Engineer: How does a small protein grip a site that mixes greasy strands with long, charged side chains? Our target is the Transcriptional repressor PaaX-like central Cas2-like domain-containing protein from the Parcubacteria group.

Its sequence: MSIVTEILEELWEIKLSYKGVPTRALFISVPWEDAKSYKSTLYRMHKKGFVHKETNGWKITKSGKEYLSKQKKLFIQFDSPFTKSSPKNLLLMFDVPEERNSERQWLRFHLKRFNYYMIQKSVWVGPSPLPSKFKSYLKELKLDRCIKIFKLAKPYKVN

Our starting minibinder: DELEKAMEILLEILRENSDFKFEDEDGEKYTIKDVIDMAIKSADSPEEREFWKRALKEVEEEEQ

Folding the sequences together gives this model.
């Protein structure tokens, strides 16, 4: 977990703190180098708009909450509504950039869970319809831009 | 072997559906060659690109 994510979680979880200062920062005895690392990270996060400095400490912003939420979204998993006998009538093709490898692996995990059959790495055939919440989540991750789906009139039968 | 099996499966799917056009979620319709062209453009590796180019050649030869 990155130091940025740790700081954001601390600020979010202690928003009930009287002074808005992270509890760990108040009670942690840290070496000088560690203290400088946190301070410089906080100022960089401030410049990015993830945190705001107030008279009684740092607070997480809406933008910071959105950033933290996106970092955690790749752990959300969806259950399959399909069985192995579900007709495979969607041809699904994706082109996820190499720098987004974790998102590509998350997508492949779900295609396997949904009983999609892999024809080759980026081309799959499987049942319909994809759950609406799963499709909405693809839009949140901006993976929908990387995916093309074609409905097949004749389902593929795996021999 | 595995690529050959994948090619056979792909061509089976595409041929079985060629008479009905391929329809995306927006209702736009695509030919078999359109789908293959899109796959060529989205290929991540030379091996994947050659796989799709071979599929295109197979489809074109059948139409000749």
């Amino acid at each position: 977990m990155s130091i940025v994510t740790e700081i954001l979680e601390e600020l979010w979880e202690i928003k009930l703190s009287y002074k808005g200062v992270p509890t760990r920062a108040l009670f942690i005895s840290v070496p000088w180098e560690d203290a400088k690392s946190y301070k410089s990270t906080l100022y960089r996060m401030h410049k990015k708009g993830f945190v705001h400095k107030e008279t009684n400490g740092w607070k997480i912003t809406k933008s910071g909450k959105e950033y933290l939420s996106k970092q955690k979204k790749l752990f959300i998993q969806f259950d399959s509504p399909f069985t192995k006998s579900s007709p495979k009538n969607l041809l699904l093709m994706f082109d996820v950039p190499e720098e987004r490898n974790s998102e590509r692996q998350w997508l492949r995990f779900h295609l396997k869970r949904f009983n999609y059959y892999m024809i080759q790495k980026s081309v799959w055939v499987g049942p319909s319809p994809l759950p609406s919440k799963f499709k909405s989540y693809l839009k949140e991750l901006k993976l929908d831009r990387c995916i093309k789906i074609f409905k097949l009139a004749k389902p593929y039968k795996v021999n | 072997d595995e690529l050959e099996k994948a090619m056979e499966i792909l061509l089976e799917i595409l041929r079985e559906n060629s008479d009905f056009k391929f329809e995306d979620e927006d209702g736009e319709k695509y030919t078999i060659k359109d789908v293959i062209d899109m796959a060529i453009k989205s290929a991540d590796s030379p091996e994947e690109r050659e796989f799709w180019k071979r599929a295109l050649k197979e489809v074109e030869e059948e139409e000749q």

Analyst: It has to bury nonpolar surface without stranding charges. Every structure and binding change here is computed, not measured in the lab. Position numbers refer to the binder, while residues written like F150 belong to the target.

Engineer: Do I to F at position 9 and E to L at position 16 cost any binding? The isoleucine rests against Y117, I119 and Y156; the glutamate grazes K154.

Analyst: Yes, predicted binding falls sharply. No reliable placement emerges, so contacts cannot explain the loss, though phenylalanine may fit the isoleucine's space poorly.

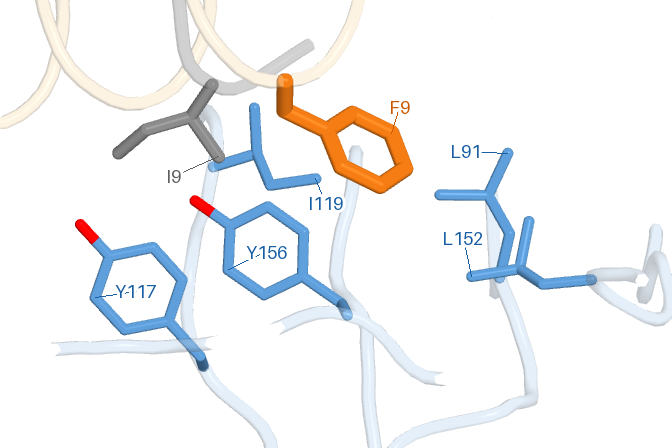
I to F at position 9 near Y117, I119 and Y156, with the old side chain gray, the new orange and target residues blue. Here and below, any dashes link polar atoms that lie close in one sampled model; the description keeps to bonds found in a majority of the models.

Engineer: Could S to A at position 42 and D to E at position 44 weaken the interaction? The serine touches D95; the aspartate forms a salt bridge with R104.

Analyst: Unlikely; it is predicted to strengthen greatly, making this the best design so far. Alanine keeps D95 and adds a backbone hydrogen bond to S122, while glutamate bridges both R104 and R108. Its longer reach may help, but the two effects cannot be separated. Both substitutions carry forward.

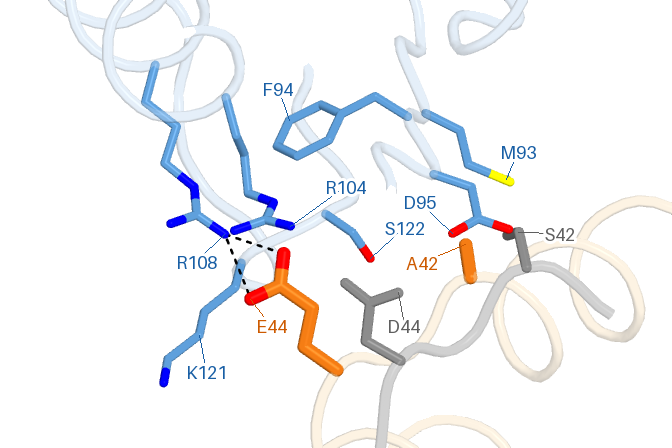
D to E at position 44 and S to A at position 42, near D95, R104, R108 and S122.

Engineer: Are E to K at position 12, F to L at position 22, M to E at position 38 and E to D at position 48 likely to hurt? The originals contact, respectively, Y156; F150 and L152; M93, K148 and F150; and Q120 and S122.

Analyst: Yes, modelled binding is weaker, so we keep none. Lysine leaves Y156, leucine loses F150, glutamate loses M93, and aspartate hydrogen-bonds to Q120 rather than S122. Thinner nonpolar packing may contribute.

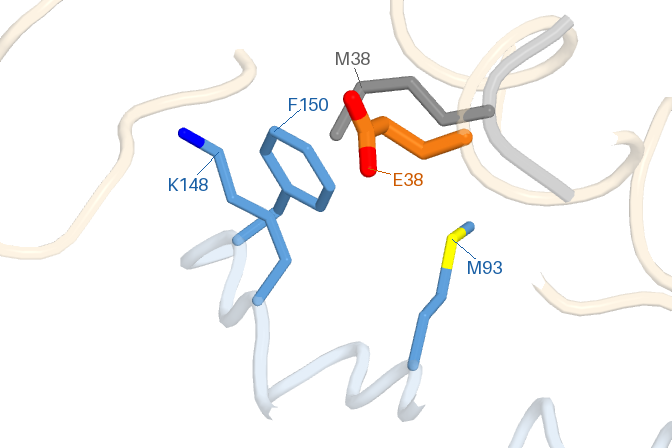
M to E at position 38, near M93, K148 and F150.

Engineer: Do I to R at position 9 and W to L at position 52 cost anything? The isoleucine meets Y117 and Y156; the tryptophan covers I119, Q120 and V123.

Analyst: Yes, much of the predicted binding is lost. Arginine only skims the tyrosines, and leucine has no lasting contact. Charge may suit that aromatic patch poorly, though neither substitution is isolated.

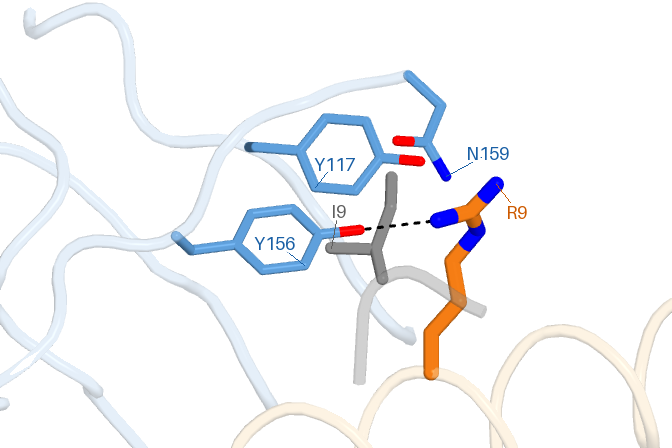
I to R at position 9, near Y117 and Y156.

Engineer: Could N to L at position 17, F to Q at position 20, E to W at position 48 and W to N at position 52 weaken things? The asparagine hydrogen-bonds to the backbone of A153 and K154, the phenylalanine touches A153, the glutamate bonds to S122, and the tryptophan covers I119 and its neighbours.

Analyst: Yes, the predicted weakening is severe, with no dependable binding arrangement. Leucine's side chain cannot make asparagine's hydrogen bonds, one possible cause among several.

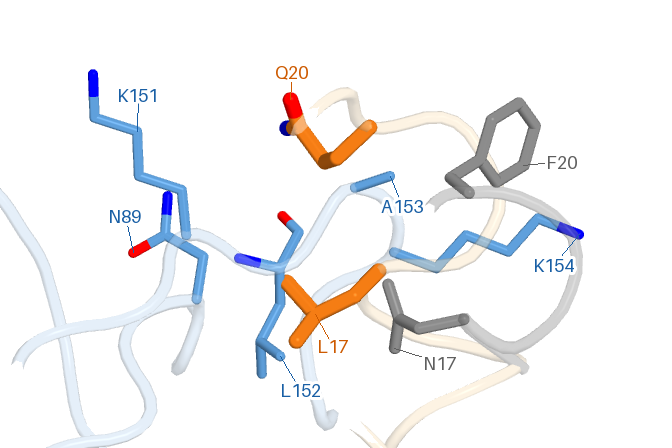
N to L at position 17 and F to Q at position 20, overlaid on the earlier pose near A153 and K154.

Engineer: Are E to I at position 16, F to H at position 20, E to P at position 25 and F to S at position 51 likely to hurt? The originals meet K154; A153; K135 and I149; and I119 and Q120.

Analyst: No, predicted binding stays about the same, and we keep the best design so far. Isoleucine retains K154, histidine brushes A153, and serine loses contact. Proline keeps I149 without the K135 salt bridge, suggesting that bridge is dispensable here.

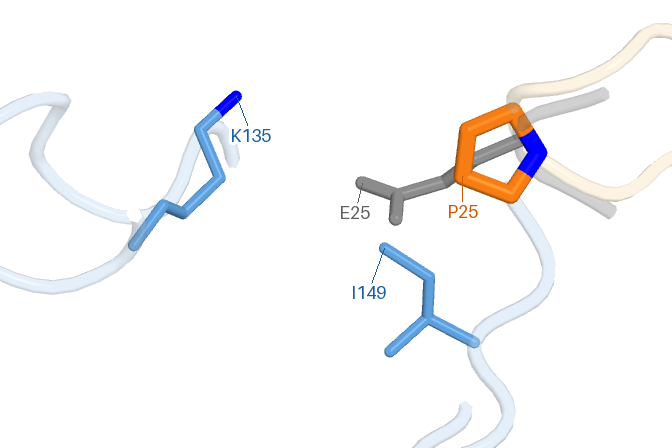
E to P at position 25, near K135 and I149.

Engineer: Do A to G at position 6 and M to A at position 7 cost binding? In the first helix, the alanine sits against I119; the methionine has no consistent partner.

Analyst: Yes, the computed loss is large. Both new residues graze Q120, and glycine only brushes I119. Reduced packing or a looser helix might matter in this sequence context.

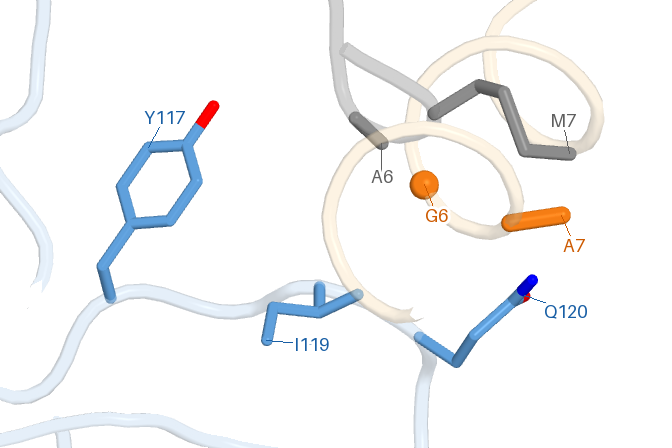
A to G at position 6 and M to A at position 7, near I119 and Q120.

Engineer: Could S to T at position 45 and K to R at position 53 weaken the interaction? Neither the loop serine nor the third-helix lysine holds the target.

Analyst: Unlikely; it is expected to stay similar, and neither is adopted. Both replacements are conservative and remain off the interface, which probably explains it.

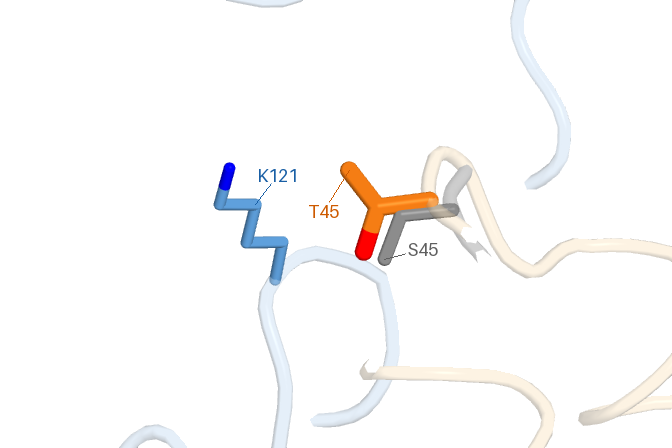
S to T at position 45, near K121.

Engineer: Are K to L at position 5, E to W at position 16, E to M at position 23 and E to Y at position 25 likely to hurt? The lysine skims Y117; the glutamates meet K154, the K151 backbone, and K135 with I149, respectively.

Analyst: Yes, predicted binding suffers badly, and no credible complex forms. Removing several acids beside target lysines may contribute, but no contacts are available to confirm that.

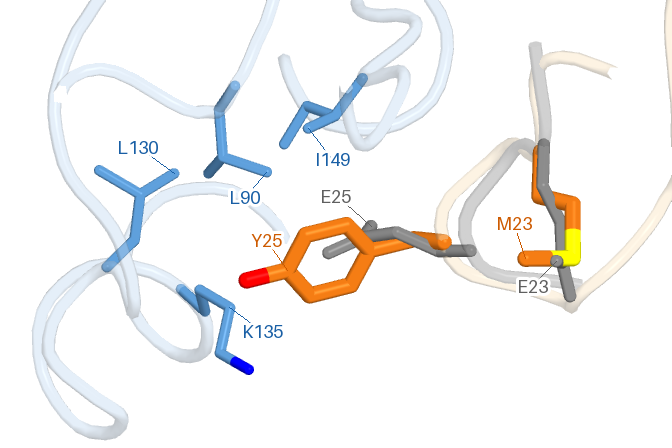
E to Y at position 25 and E to M at position 23, near K135 and I149.

Engineer: Do E to W at position 16 and E to Y at position 44 cost anything? The first glutamate touches K154; the second pairs with R104 and R108.

Analyst: Yes, modelled binding drops steeply. Tryptophan keeps K154, but tyrosine merely brushes V96 and E98. Losing the arginine salt bridges is a plausible cause, although the substitutions come together.

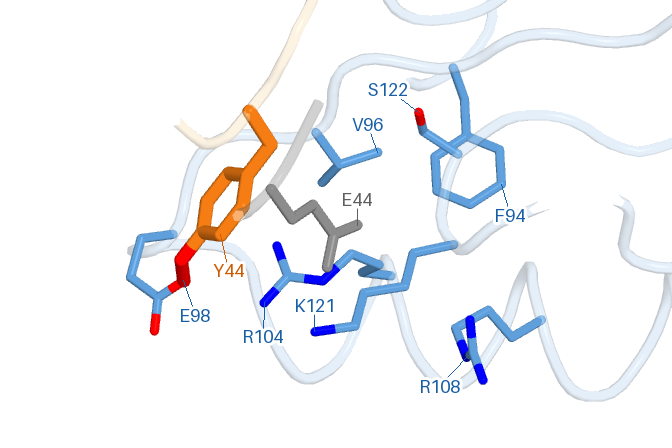
E to Y at position 44, near V96, E98, R104 and R108.

Engineer: Could F to K at position 22, M to W at position 38, A to Y at position 43 and F to H at position 51 weaken it? The originals meet F150 and L152; M93, K148 and F150; S122, faintly; and I119 and Q120.

Analyst: Yes, it is predicted to weaken greatly. Tryptophan spreads over M93, D95, K148 and their neighbours, and tyrosine reaches Q120, but lysine and histidine disengage. Positions 22 and 38 both leave F150, which the added contacts may not offset.

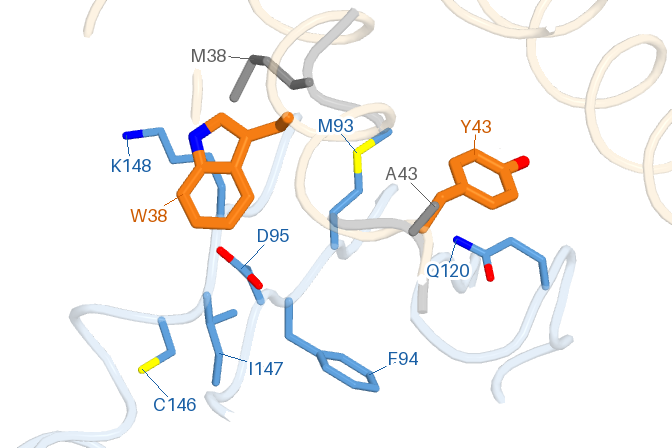
M to W at position 38 and A to Y at position 43, near M93, D95, Q120 and K148.

Engineer: Are A to V at position 6 and V to M at position 35 likely to hurt? The originals lie against I119 and F150, respectively.

Analyst: Yes, expected binding is far poorer, with no trustworthy placement. Both side chains grow, so crowding is possible, though unconfirmed.

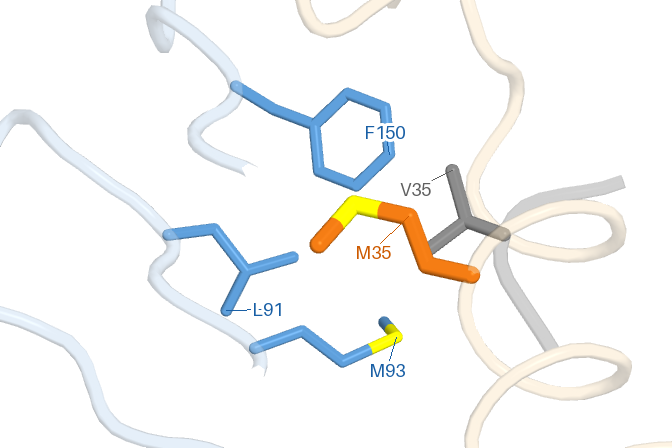
V to M at position 35, overlaid on the earlier pose near L91, M93 and F150.

Engineer: Do E to K at position 16 and A to L at position 39 cost binding? The glutamate touches K154, and the second-helix alanine touches M93.

Analyst: Yes, the predicted loss is large. Lysine scarcely reaches K154 and leucine keeps M93, while first-helix contacts with Y117 and V125 slip. Charge repulsion or extra bulk could be shifting the binder.

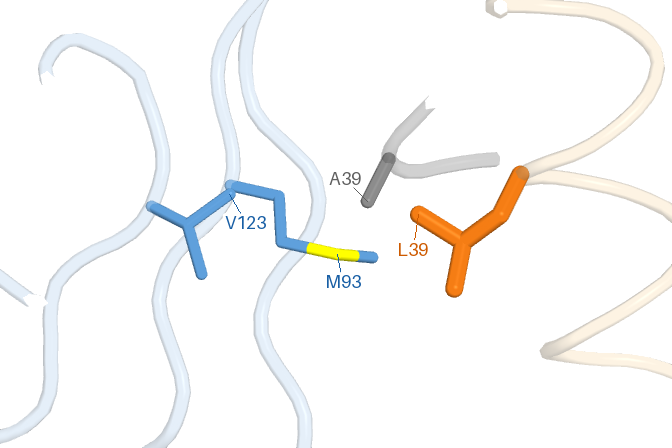
A to L at position 39, near M93 and V123.

Engineer: Could A to G at position 6, M to A at position 7, F to E at position 20 and W to L at position 52 weaken the interaction? The originals contact I119; nothing consistently; A153; and I119, Q120 and V123.

Analyst: Unlikely; it is predicted to strengthen, and this mutant becomes the best design so far. The new residues touch the target lightly at most, but position 3's backbone now hydrogen-bonds to Q120, position 9 gains I119, and position 10 moves to L91. The first helix may settle differently. Three of these substitutions appear in much poorer mutants, so the benefit seems to depend on the combination.

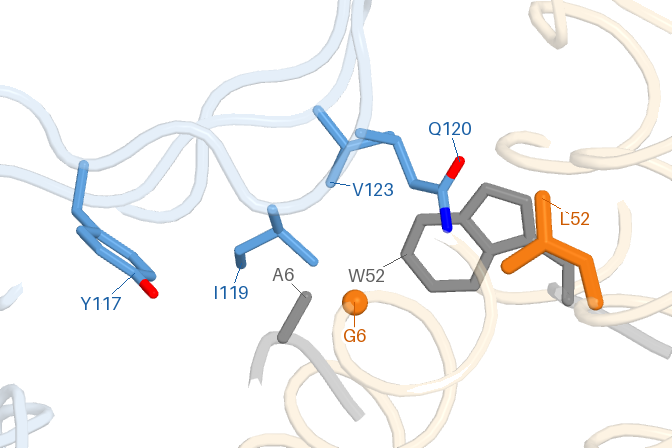
W to L at position 52 and A to G at position 6, near I119, Q120 and V123.

Engineer: From that design, are I to A at position 9 and L to K at position 52 likely to hurt? The isoleucine contacts I119 and Y156; the leucine skims Q120.

Analyst: Yes, computed binding is far weaker. Lysine gains a hydrogen bond to Q120, while alanine keeps I119 but loses Y156. It may be too short to span that patch.

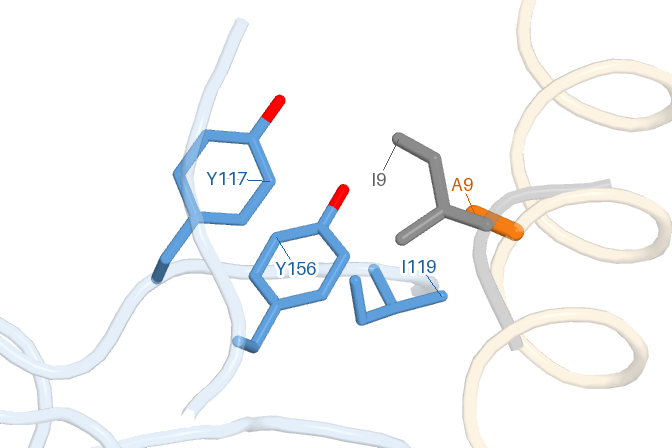
I to A at position 9, near Y117, I119 and Y156.

Engineer: Do K to M at position 29 and E to V at position 50 cost anything? They sit in the second strand and third helix, without stable target contacts.

Analyst: No cost; predicted binding holds, though neither is kept. The replacements also stay off the interface, presumably why little changes.

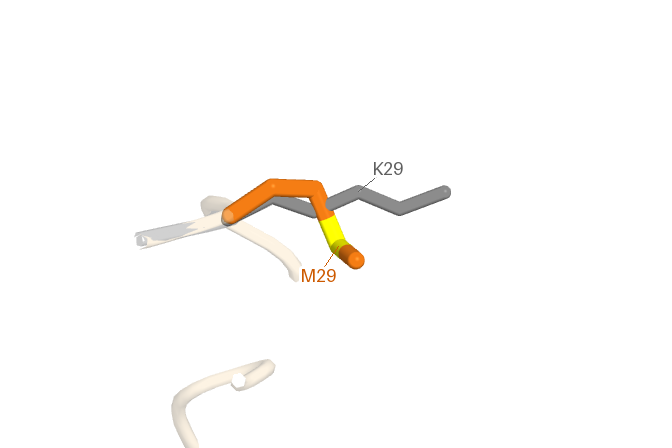
K to M at position 29, with no target residue close enough to draw.

Engineer: Could G to A at position 6, A to K at position 7, E to D at position 44 and E to Y at position 48 weaken it? The first two graze Q120. Position 44 engages R108, K121 and S122; position 48 touches Q120 and hydrogen-bonds to the K121 backbone.

Analyst: Yes, severe weakening is expected. Alanine rests on I119 and lysine finds no partner. Aspartate keeps only K121, and tyrosine only Q120. Losing the glutamates' polar links may matter, as may losing position 3's hydrogen bond.

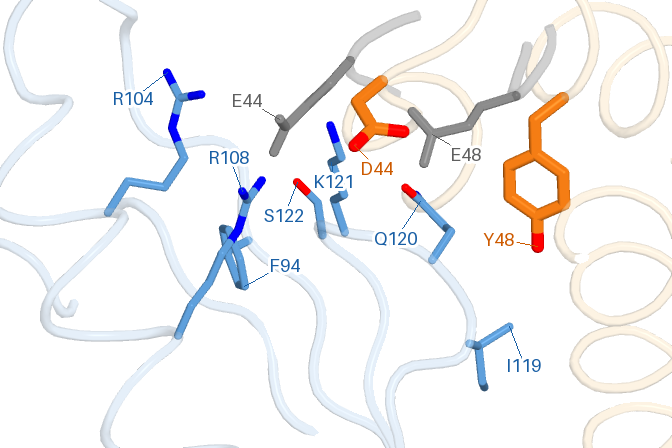
E to D at position 44 and E to Y at position 48, near R108, Q120, K121 and S122.

Engineer: Are L to Q at position 14, N to A at position 17, E to P at position 23 and E to F at position 44 likely to hurt? Positions 14 and 23 brush L91 and the F150 strand, respectively. The asparagine bonds to the backbone of A153 and K154, and position 44 pairs with R108.

Analyst: Yes, predicted binding is far worse, and the placement is uncertain. Removing two polar anchors could explain it, but no single substitution can be blamed.

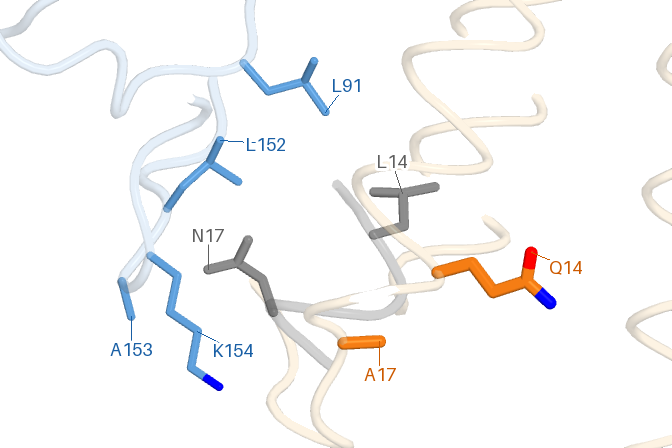
N to A at position 17 and L to Q at position 14, overlaid on the earlier pose near L91, A153 and K154.

Engineer: Which design is best overall?

Analyst: The one carrying glycine at position 6, alanine at 7 and 42, glutamate at 20 and 44, and leucine at 52. Its predicted binding is far better than the start's, with a confidently modelled interface.

Its sequence: DELEKGAEILLEILRENSDEKFEDEDGEKYTIKDVIDMAIKAAESPEEREFLKRALKEVEEEEQ

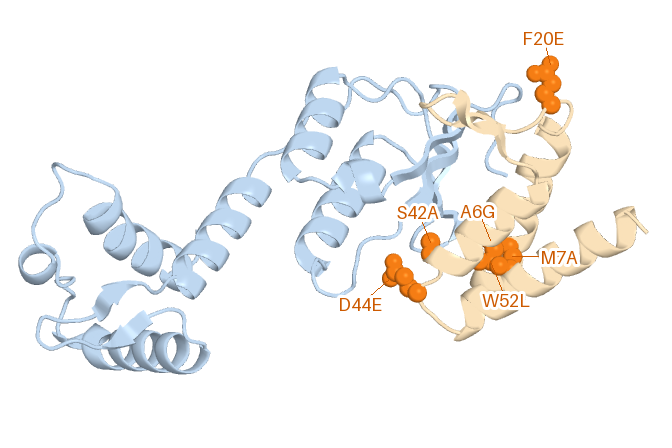
The whole final complex, target pale blue and binder pale orange, with side chains that differ from the start as orange spheres.

Engineer: What does this target want from a binder?

Analyst: The predictions favor fitted nonpolar packing: isoleucines at positions 9 and 13 across I119, V125, L152 and Y156, leucine at 10 on L91, and phenylalanine, tyrosine, valine and methionine at 22, 30, 35 and 38 around F150. Around that core, they favor asparagine at 17 for backbone hydrogen bonds, aspartate at 24 facing K148, and glutamates at 44 and 48 reaching R108 and the K121 loop.

They disfavor mutants that change the size or charge of position 9, uncover F150, enlarge positions 35 or 39, or strip the polar anchors at 17 and 44. Because the substitutions come in groups, each preference is an inference that may depend on its neighbours.